A nanobody against a Croceicoccus thioesterase domain-containing protein

The surface that this nanobody covers on its target, a thioesterase domain-containing protein from Croceicoccus, is built from an N-terminal strand, a largely hydrophobic stretch of helix and the more polar loop that follows the helix. All structures and effects on binding described here are predicted by computation, and none has been measured in a laboratory.

Target sequence: MTWTIGAADHFVGSVLGRLFVRAESDGCARVRLEPLEHHRNVNGVYHGGAILSLIDSAIFPATMLLTGKTDLNVATIDLQTQFVAPGDLDRPLDALVTLTRETGRMTFTRGVVVQDDDVVASFTALQRKIAG

Starting nanobody: QVQLQESGGGVVGPGGSLRLACAFSGRTSALGPMAWFRQTPGEERDFVAAILLLIGMISYGDFVEGRFTITRDNAKNTVNLQMNFLKPEDTADYYCAASNGFHNGYDFAYWGQGTQVTVSS

Computed backbone of the complex, before any changes:
Amino acid sequence: MTWTIGAADHFVGSVLGRLFVRAESDGCARVRLEPLEHHRNVNGVYHGGAILSLIDSAIFPATMLLTGKTDLNVATIDLQTQFVAPGDLDRPLDALVTLTRETGRMTFTRGVVVQDDDVVASFTALQRKIAG
Amino acid sequence: QVQLQESGGGVVGPGGSLRLACAFSGRTSALGPMAWFRQTPGEERDFVAAILLLIGMISYGDFVEGRFTITRDNAKNTVNLQMNFLKPEDTADYYCAASNGFHNGYDFAYWGQGTQVTVSS
């Protein structure tokens, strides 16, 4: 089942556009950003801010899909990203999110942003659970 | 522990519109996705639309083709399905369903009684 976010969220909808979300058979979640012209930086590739915004917006829906917990609400405490290659605006970006660990109070996530098999960025993140 | 009640079904001509509502009550804080399904007699249920209540994440069945919109009304505890440009093929019983949030997908454990939509030509 593929999910869509961004239609009701002012930041995501206006900055990124619609995001497509699904669980993968290998235990990660895929969050896809379709290119829009305002994602382009001065060098003609995906703006680093668009990539960061995709990662940040992907973590919560990915965590819900990967845990299956629908009352799990989280806030991001830390996000670290390495930009390892430019993103080609002729193709979508996919954030592939993995849940590294869930504890009583925290979730630990990691992943990559890819275009097909080409790695554009890598990231790690930490979320604190908010009482539901 | 969750009760679901559909409303808004009826008879319309082709190209018409209907708005279905699903009122939900009971132990709702742990609900997974809420969904609309449809069924014609002798057929399996077809997925129409779903929404994850906490974050408003939405999915549609392929046949919807942008004609239907699922929304949540927090003030009324309803999930609504706006159906536009209705076709005779949309004639069915429409069911509201809710998941209990099981891991490994969304098992819809709670079902309403259904509301009939008829698109006559």
């Amino acid at each position: 089942m593929t999910w869509t976010i961004g239609a009701a969220d002012h930041f995501v909808g206006s900055v990124l556009g619609r995001l497509f979300v699904r669980a993968e058979s290998d235990g990660c979640a895929r969050v896809r950003l379709e290119p829009l012209e305002h994602h382009r930086n001065v060098n003609g590739v995906y703006h680093g801010g668009a990539i960061l915004s995709l990662i940040d917006s992907a973590i919560f829906p990915a965590t819900m899909l990967l845990t299956g917990k629908t009352d799990l609400n989280v806030a991001t405490i830390d996000l670290q990203t390495q930009f390892v290659a430019p993103g080609d605006l002729d193709r979508p970006l996919d954030a592939l999110v993995t849940l590294t660990r869930e504890t009583g109070r925290m979730t630990f996530t990691r992943g990559v942003v890819v275009q097909d098999d080409d790695v554009v960025a890598s990231f790690t993140a930490l979320q604190r659970k908010i009482a539901g | 522990q969750v009760q679901l009640q559909e409303s808004g079904g009826g008879v319309v001509g082709p190209g018409g519109s209907l708005r279905l509502a699903c009122a939900f009550s009971g132990r709702t804080s742990a609900l997974g996705p809420m969904a609309w399904f449809r069924q014609t007699p002798g057929e399996e249920r077809d997925f129409v639309a779903a929404i994850l209540l906490l974050i408003g994440m939405i999915s549609y069945g392929d046949f919807v083709e942008g004609r239907f919109t699922i929304t949540r009304d927090n003030a009324k505890n309803t999930v609504n399905l706006q159906m536009n440009f209705l076709k005779p093929e949309d004639t069915a019983d429409y069911y509201c369903a809710a998941s209990n949030g099981f891991h490994n997908g969304y098992d819809f454990a709670y079902w309403g009684q259904g509301t009939q939509v008829t698109v006559s030509s």

Residues are numbered sequentially along each chain, not by an antibody scheme. At the outset, the binder's CDR2 supplies most of the interface. Its Leu54 and Ile55 rest on the target helix at Phe60 and Met64, and its Met57 lies among target Trp3, Ile5, Val21 and Pro61. Binder Ile58 pairs its backbone with target Thr4, while binder Ser59 hydrogen-bonds to the backbone of target Thr2. CDR1 reaches Thr70 in the target loop. Each variant is made from, and compared with, the current lead, which is at first the starting nanobody.

With G32N and S59F, predicted affinity falls sharply. No reliable binding pose emerges, so only the old contacts offer clues. Binder Gly32 merely grazes target Thr70, whereas Ser59 fits against target Met1 and Trp3 as it bonds to Thr2. A phenyl ring cannot make that hydrogen bond and may crowd the strand, though either replacement could be responsible.

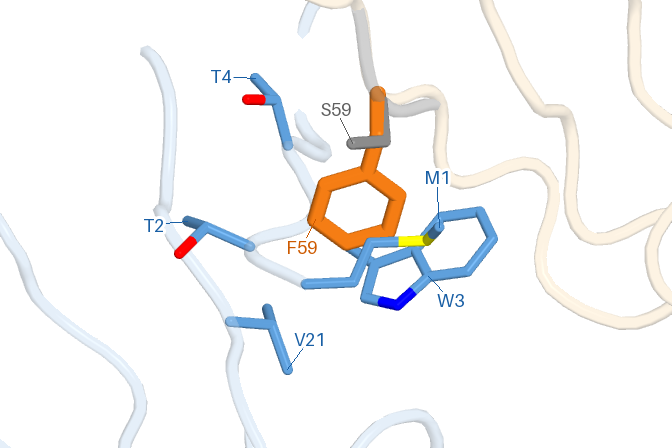
S59F laid onto the earlier pose near target Met1, Thr2 and Trp3, with the old side chain gray, the new one orange and target residues blue. Each close-up shows one of several predicted models, with close polar atoms joined by dashes; a bond that most other predictions lack is treated as absent in the text.

The next variant combines S29G, I55T, M57T and Y106I, and predicted affinity falls steeply. The model cannot place it with confidence. In the current lead, Ile55 and Met57 cover hydrophobic parts of the target's helix and strands, and Tyr106 leans on target Trp3. Small, polar threonines would plausibly cover this surface less well.

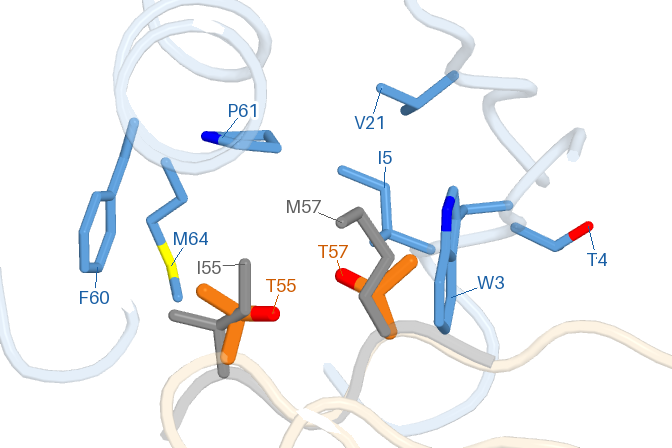
M57T and I55T laid onto the earlier pose, with target Trp3, Ile5, Phe60, Pro61 and Met64.

When L31N is paired with P33V, predicted affinity rises, and the variant becomes the current lead. Binder Asn31 keeps the backbone hydrogen bond to target Thr70 and adds contact with Asp71, a neighbor that may suit an amide better than a leucine. Binder Val33 only brushes target Trp3, against which the proline rested. Target Thr70 also gains packing from binder Leu52 and trades a bond to the backbone of binder Ala30 for one to Asn100, so the benefit may come from a broader resettling around the loop.

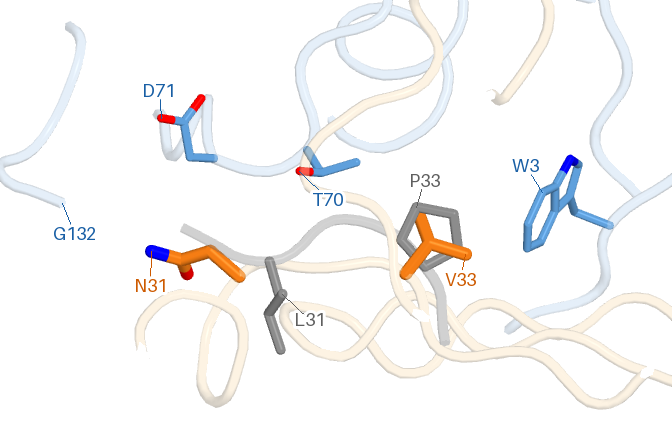
L31N and P33V beside target Trp3, Thr70 and Asp71, with the old binder laid onto the new pose.

N31L, G56L, M57H and I58H together make predicted affinity fall a long way, and no dependable pose is found. The reversion at binder position 31 removes the asparagine that meets target Asp71, and His57 puts a polar ring where methionine lay against target Trp3 and Val21. Binder Ile58 holds target Thr4 through its backbone, so the cost of changing its side chain is harder to judge.

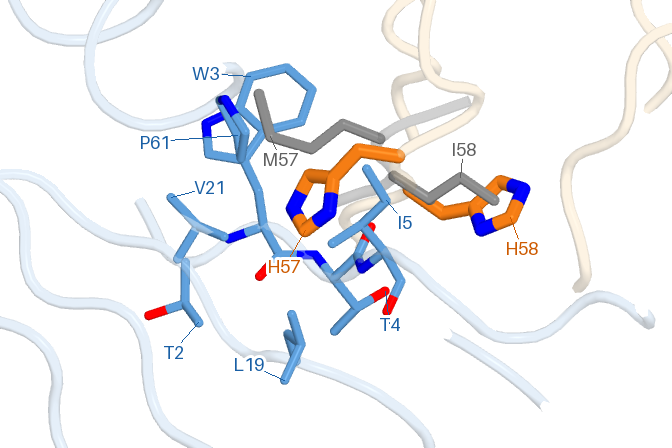
M57H and I58H laid onto the earlier pose near target Trp3, Thr4, Ile5 and Val21.

For I55V with S59R, predicted affinity falls. Binder Val55 still meets target Phe60, Pro61 and Met64 but, being a carbon shorter, no longer reaches Ile5. Binder Arg59 stays against target Met1 and Trp3 without the serine's hydrogen bond to Thr2, and framework Phe47 loses its contact with target Met1. Any of these losses could contribute.

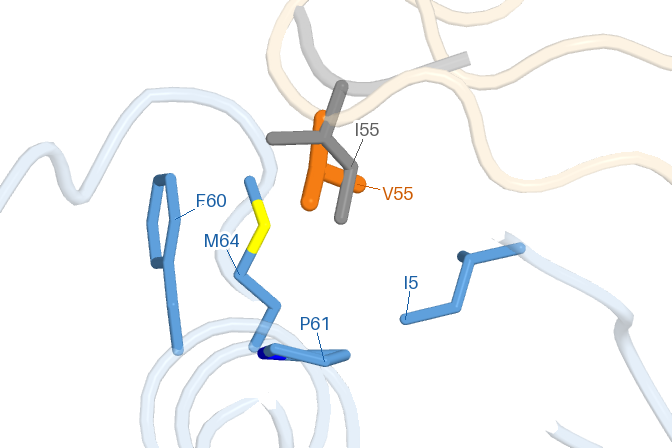
I55V among target Ile5, Phe60, Pro61 and Met64.

L54Q, I55S and M57R bring a large fall in predicted affinity. The binder has no well-defined position in this model. All three original side chains lie on hydrophobic target residues, including Trp3, Phe60 and Met64. Polar or charged groups would have to shed water to sit there, probably with few hydrogen bonds in return.

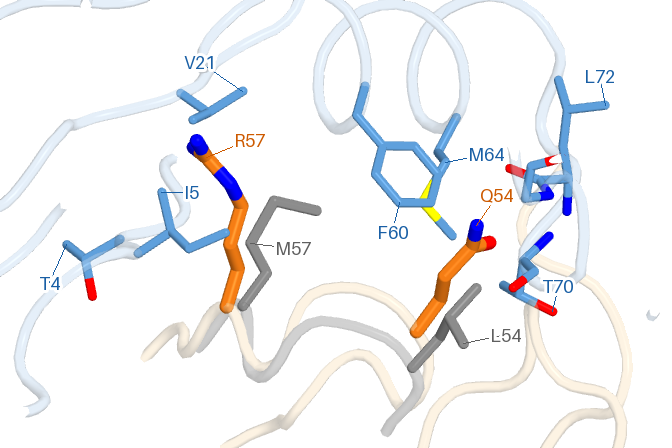
M57R and L54Q laid onto the earlier pose, with target Ile5, Val21, Phe60, Met64 and Asn73.

In the variant carrying V33F, M57L and S59L, predicted affinity falls sharply and the pose is uncertain. Leucine keeps binder position 57 hydrophobic, but its branched shape may not fit as methionine does between target Trp3 and Val21. Binder Leu59 lacks the hydroxyl for bonding to target Thr2, and Phe33 adds bulk to the binder where room may be limited.

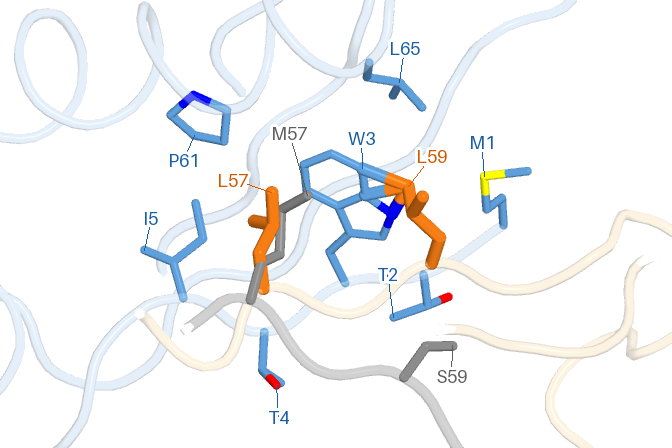
M57L and S59L near target Met1, Thr2, Trp3 and Ile5.

Combining V33L, M57A, I58T and S59Y also makes predicted affinity fall steeply, with no trustworthy pose to inspect. Alanine removes most of the binder side chain that reached target Trp3 and Val21. Tyrosine has a hydroxyl, but probably holds it too far out to reproduce the serine's bond to target Thr2.

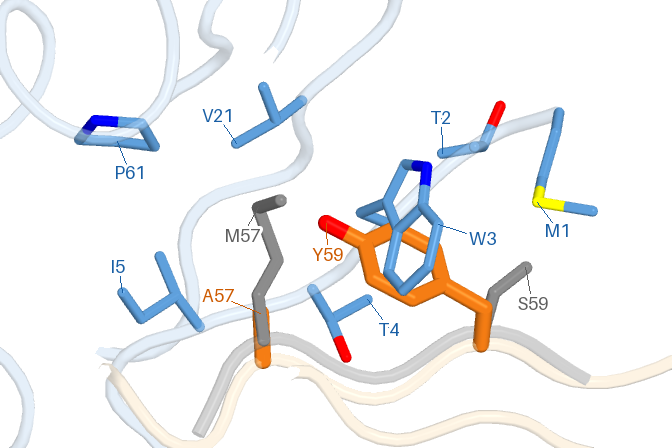
S59Y and M57A laid onto the earlier pose beside target Met1, Thr2, Trp3 and Val21.

With V33H, L54W, I55L and H103W, predicted affinity falls far below that of the current lead. The new contacts cannot be read reliably. Binder positions 54 and 55, which face target Phe60 and Met64, stay hydrophobic, so shape may matter there as well, although the rings introduced at 33 and 103 could equally be at fault.

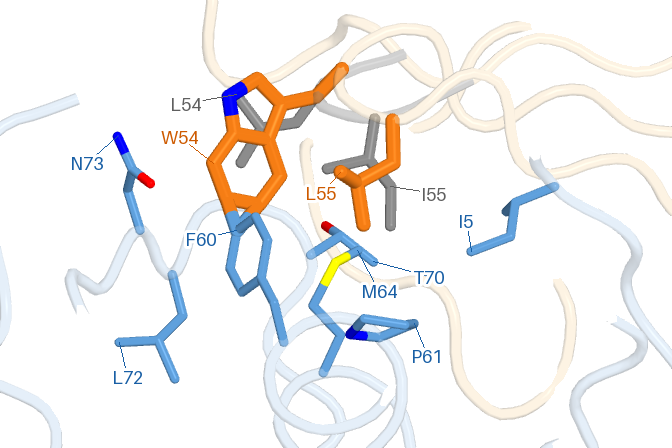
I55L and L54W with target Ile5, Phe60, Met64 and Asn73.

G32Y and L52V come next, and predicted affinity rises, making this variant the current lead. Binder Val52 keeps the contact with target Met64 and exchanges Thr70 for Trp3, while binder Val33 settles against Thr70. Binder Tyr32, like the glycine before it, only skims that threonine. The contacts suggest a better fit for the smaller residue at 52, but neither replacement is tested alone.

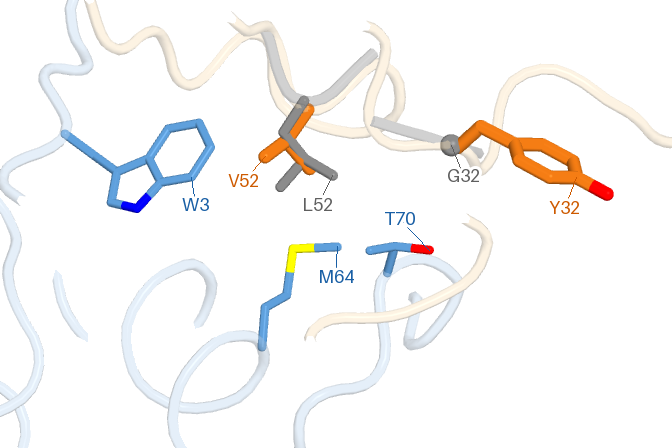
L52V and G32Y beside target Trp3, Met64 and Thr70.

G101R with G105L leaves predicted affinity essentially unchanged, and the current lead stands. Binder Leu105 finds a new contact on target Met1, while Arg101 remains at the fringe of target Gly68 and Thr70. A hydrogen bond from the backbone of binder Ile58 to target Thr4 is lost, perhaps offsetting the gain, though the two backbones stay paired.

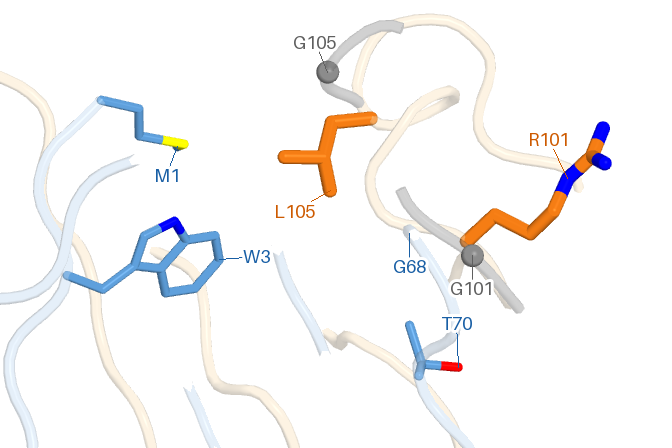
G101R and G105L with target Met1, Trp3, Gly68 and Thr70.

After N100L and F102I, predicted affinity holds about level, so this pair is not adopted either. Binder Ile102 preserves the backbone pairing with target Gly68 and the packing against Trp3, Leu65 and Thr70, but misses Met64. Position 100 gives up its backbone bond to target Thr70, which binder Val52 now contacts. An aromatic ring thus seems dispensable at 102.

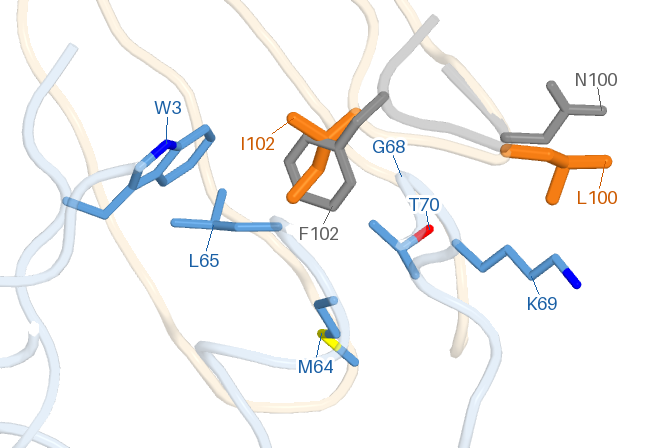
F102I and N100L near target Trp3, Met64, Leu65, Gly68 and Thr70.

Y32Q, I55M, M57W and F102Q produce a steep fall in predicted affinity. The binder shifts on the target. Its Trp57 leaves target Trp3 and Val21 and takes over the patch that Ile55 covered, so that Met55 retains only target Phe60. Binder Gln102 loses both the hydrophobic packing and the backbone pairing with target Gly68. A bulky residue at 57 and a polar one at 102 plausibly unseat the interface together.

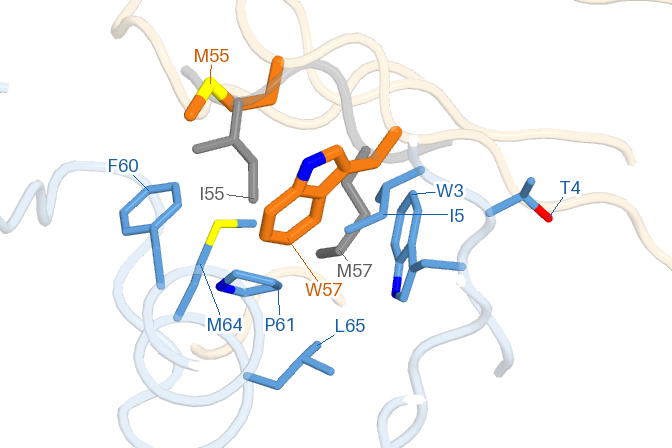
M57W and I55M among target Trp3, Ile5, Phe60, Pro61 and Met64.

When L53P accompanies I58T, predicted affinity falls. Binder Pro53 gains contact with target Thr70, and Thr58 keeps the backbone pairing with target Thr4 but drops a further hydrogen bond to it. Binder Asn31, Val33 and Ile55 lose their packing against target Asp71, Thr70 and Ile5, respectively. Such scattered losses would fit a change in the shape of CDR2, perhaps imposed by the proline.

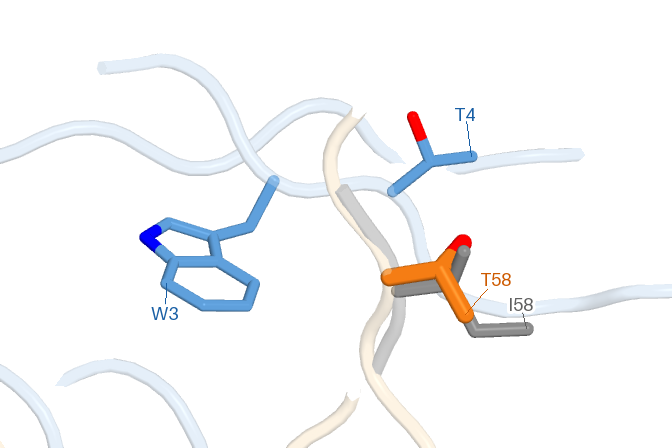
I58T beside target Trp3 and Thr4.

The pair L54F and Y106V likewise makes predicted affinity fall. Binder Phe54, although larger than leucine, keeps only target Phe60 and Asn73, letting go of Met64 and Asp71. Binder Val106 makes no lasting contact where tyrosine covered target Met1 and Trp3. Both replacements thin the interface, and they may share the cost.

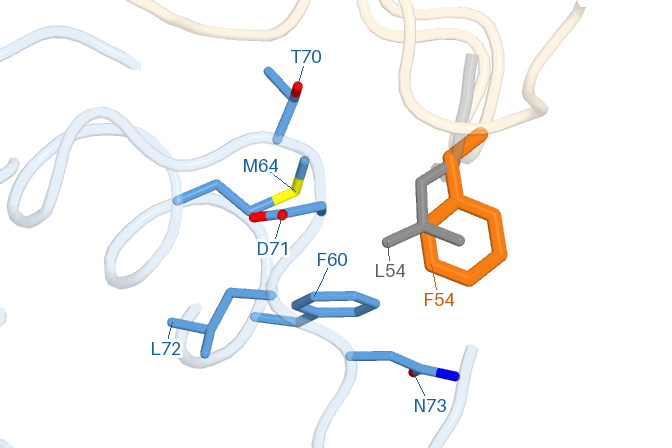
L54F with target Phe60, Met64, Asp71 and Asn73.

With I55E and S99R, predicted affinity falls sharply. Binder Glu55 stays beside target Phe60 and Met64 but loses Ile5 and Pro61, and its neighbor Leu54 slips off target Met64 and Asn73. Binder position 99 makes no steady contact before or after, so the likelier cause is a carboxylate placed on a hydrophobic patch.

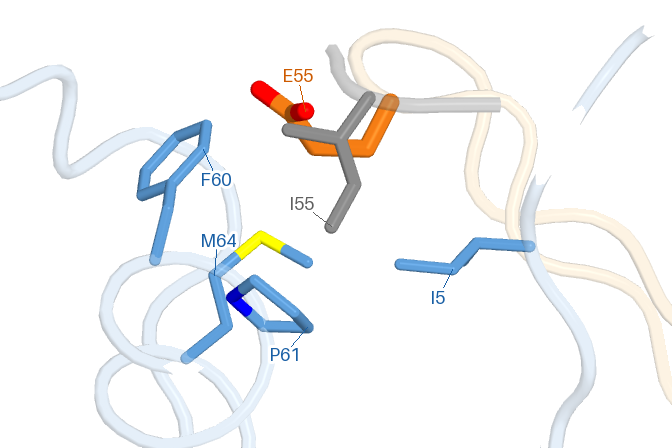
I55E near target Ile5, Phe60, Pro61 and Met64.

Another variant joins N100L, F102I, G105L and F108S. Predicted affinity rises, and all four pass into the current lead. Binder Leu105 now lies on target Met1 and Trp3, while Leu100 and Ile102 keep their backbone bonds to target Thr70 and Gly68. Binder His103 gains a hydrogen bond to the backbone of target Leu65. The first three replacements gave no gain in earlier combinations, and position 108 has no steady target contact, so the benefit may arise from the combination or from an indirect effect of Ser108 on CDR3.

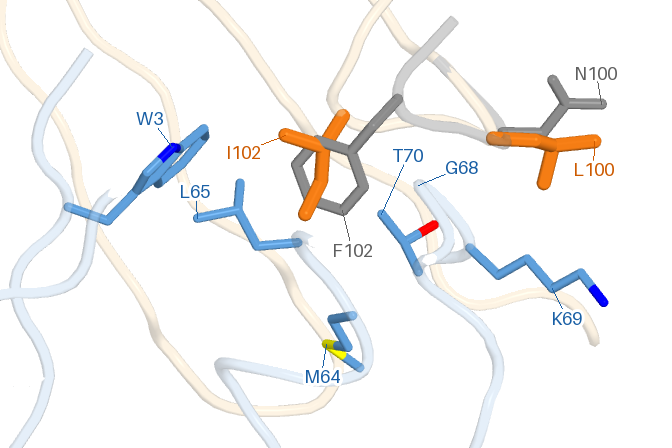
F102I and N100L with target Trp3, Leu65, Gly68 and Thr70.

On adding S29D, G101R and H103D, predicted affinity rises again, and the variant becomes the current lead. Binder Arg101 now rests on target Gly68 and hydrogen-bonds to the backbone of Thr67, and binder Leu100 gains a backbone pairing with target Thr70. Binder Asp103 gives up the histidine's bond to target Leu65, and Asp29 stays clear of the target. A closer fit along the loop may explain the gain. Arg101 hardly engaged the target in its earlier variant, so its role seems to depend on its neighbors.

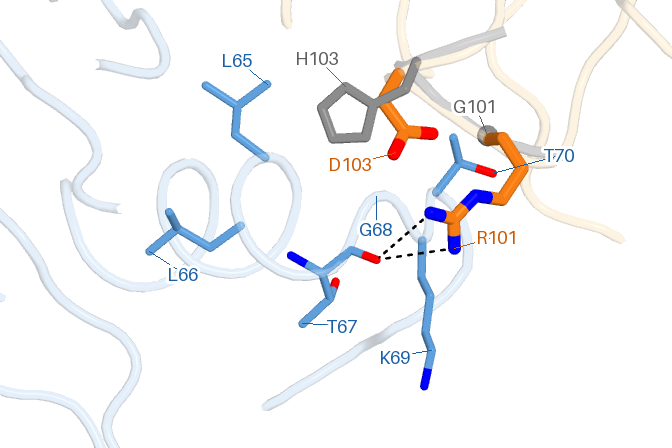
G101R and H103D beside target Leu65, Thr67, Gly68 and Thr70.

This last variant is the best overall, with predicted affinity far above that of the starting nanobody and a confidently modelled interface. It carries S29D, L31N, G32Y, P33V, L52V, N100L, G101R, F102I, H103D, G105L and F108S.

Final nanobody: QVQLQESGGGVVGPGGSLRLACAFSGRTDANYVMAWFRQTPGEERDFVAAIVLLIGMISYGDFVEGRFTITRDNAKNTVNLQMNFLKPEDTADYYCAASLRIDNLYDSAYWGQGTQVTVSS

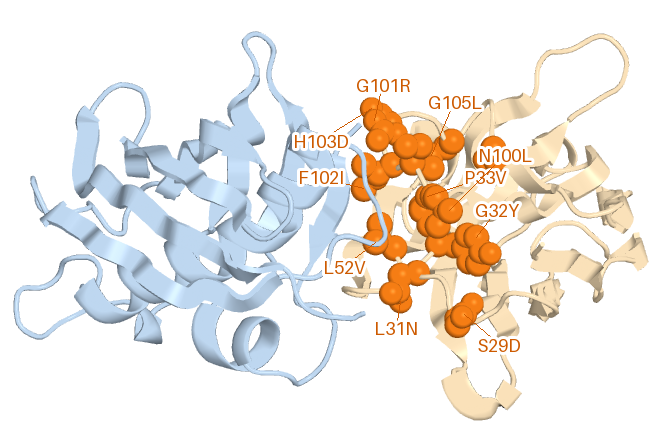
The whole final complex, with the target pale blue, the binder pale orange and the side chains that differ from the start as orange spheres.

Against this target, the predictions favor a closely fitted hydrophobic center bordered by hydrogen bonds that involve the backbone. Binder Val52, Leu54, Ile55 and Met57 cover the patch formed by target Trp3, Ile5, Val21, Phe60, Pro61 and Met64. Isoleucine or phenylalanine at binder position 102 and leucine at 105 extend that cover to target Leu65 and Met1. Along the target strand, the favored binder keeps the backbone pairing of Ile58 and the small hydroxyl side chain of Ser59. Along target Thr67 to Asp71, it uses the backbones of Asn31, Leu100 and Ile102, together with Arg101, and keeps a compact valine at 33.

The predictions disfavor polar or charged residues at binder positions 54, 55, 57 and 102, large side chains at 33 and 59, and even hydrophobic substitutes of a different size or shape at 54, 55 and 57. Because the replacements come in groups, these preferences are inferences. Still, every variant that alters binder positions 54 to 59 loses predicted affinity, and every gain comes from keeping that segment and adjusting the residues around it.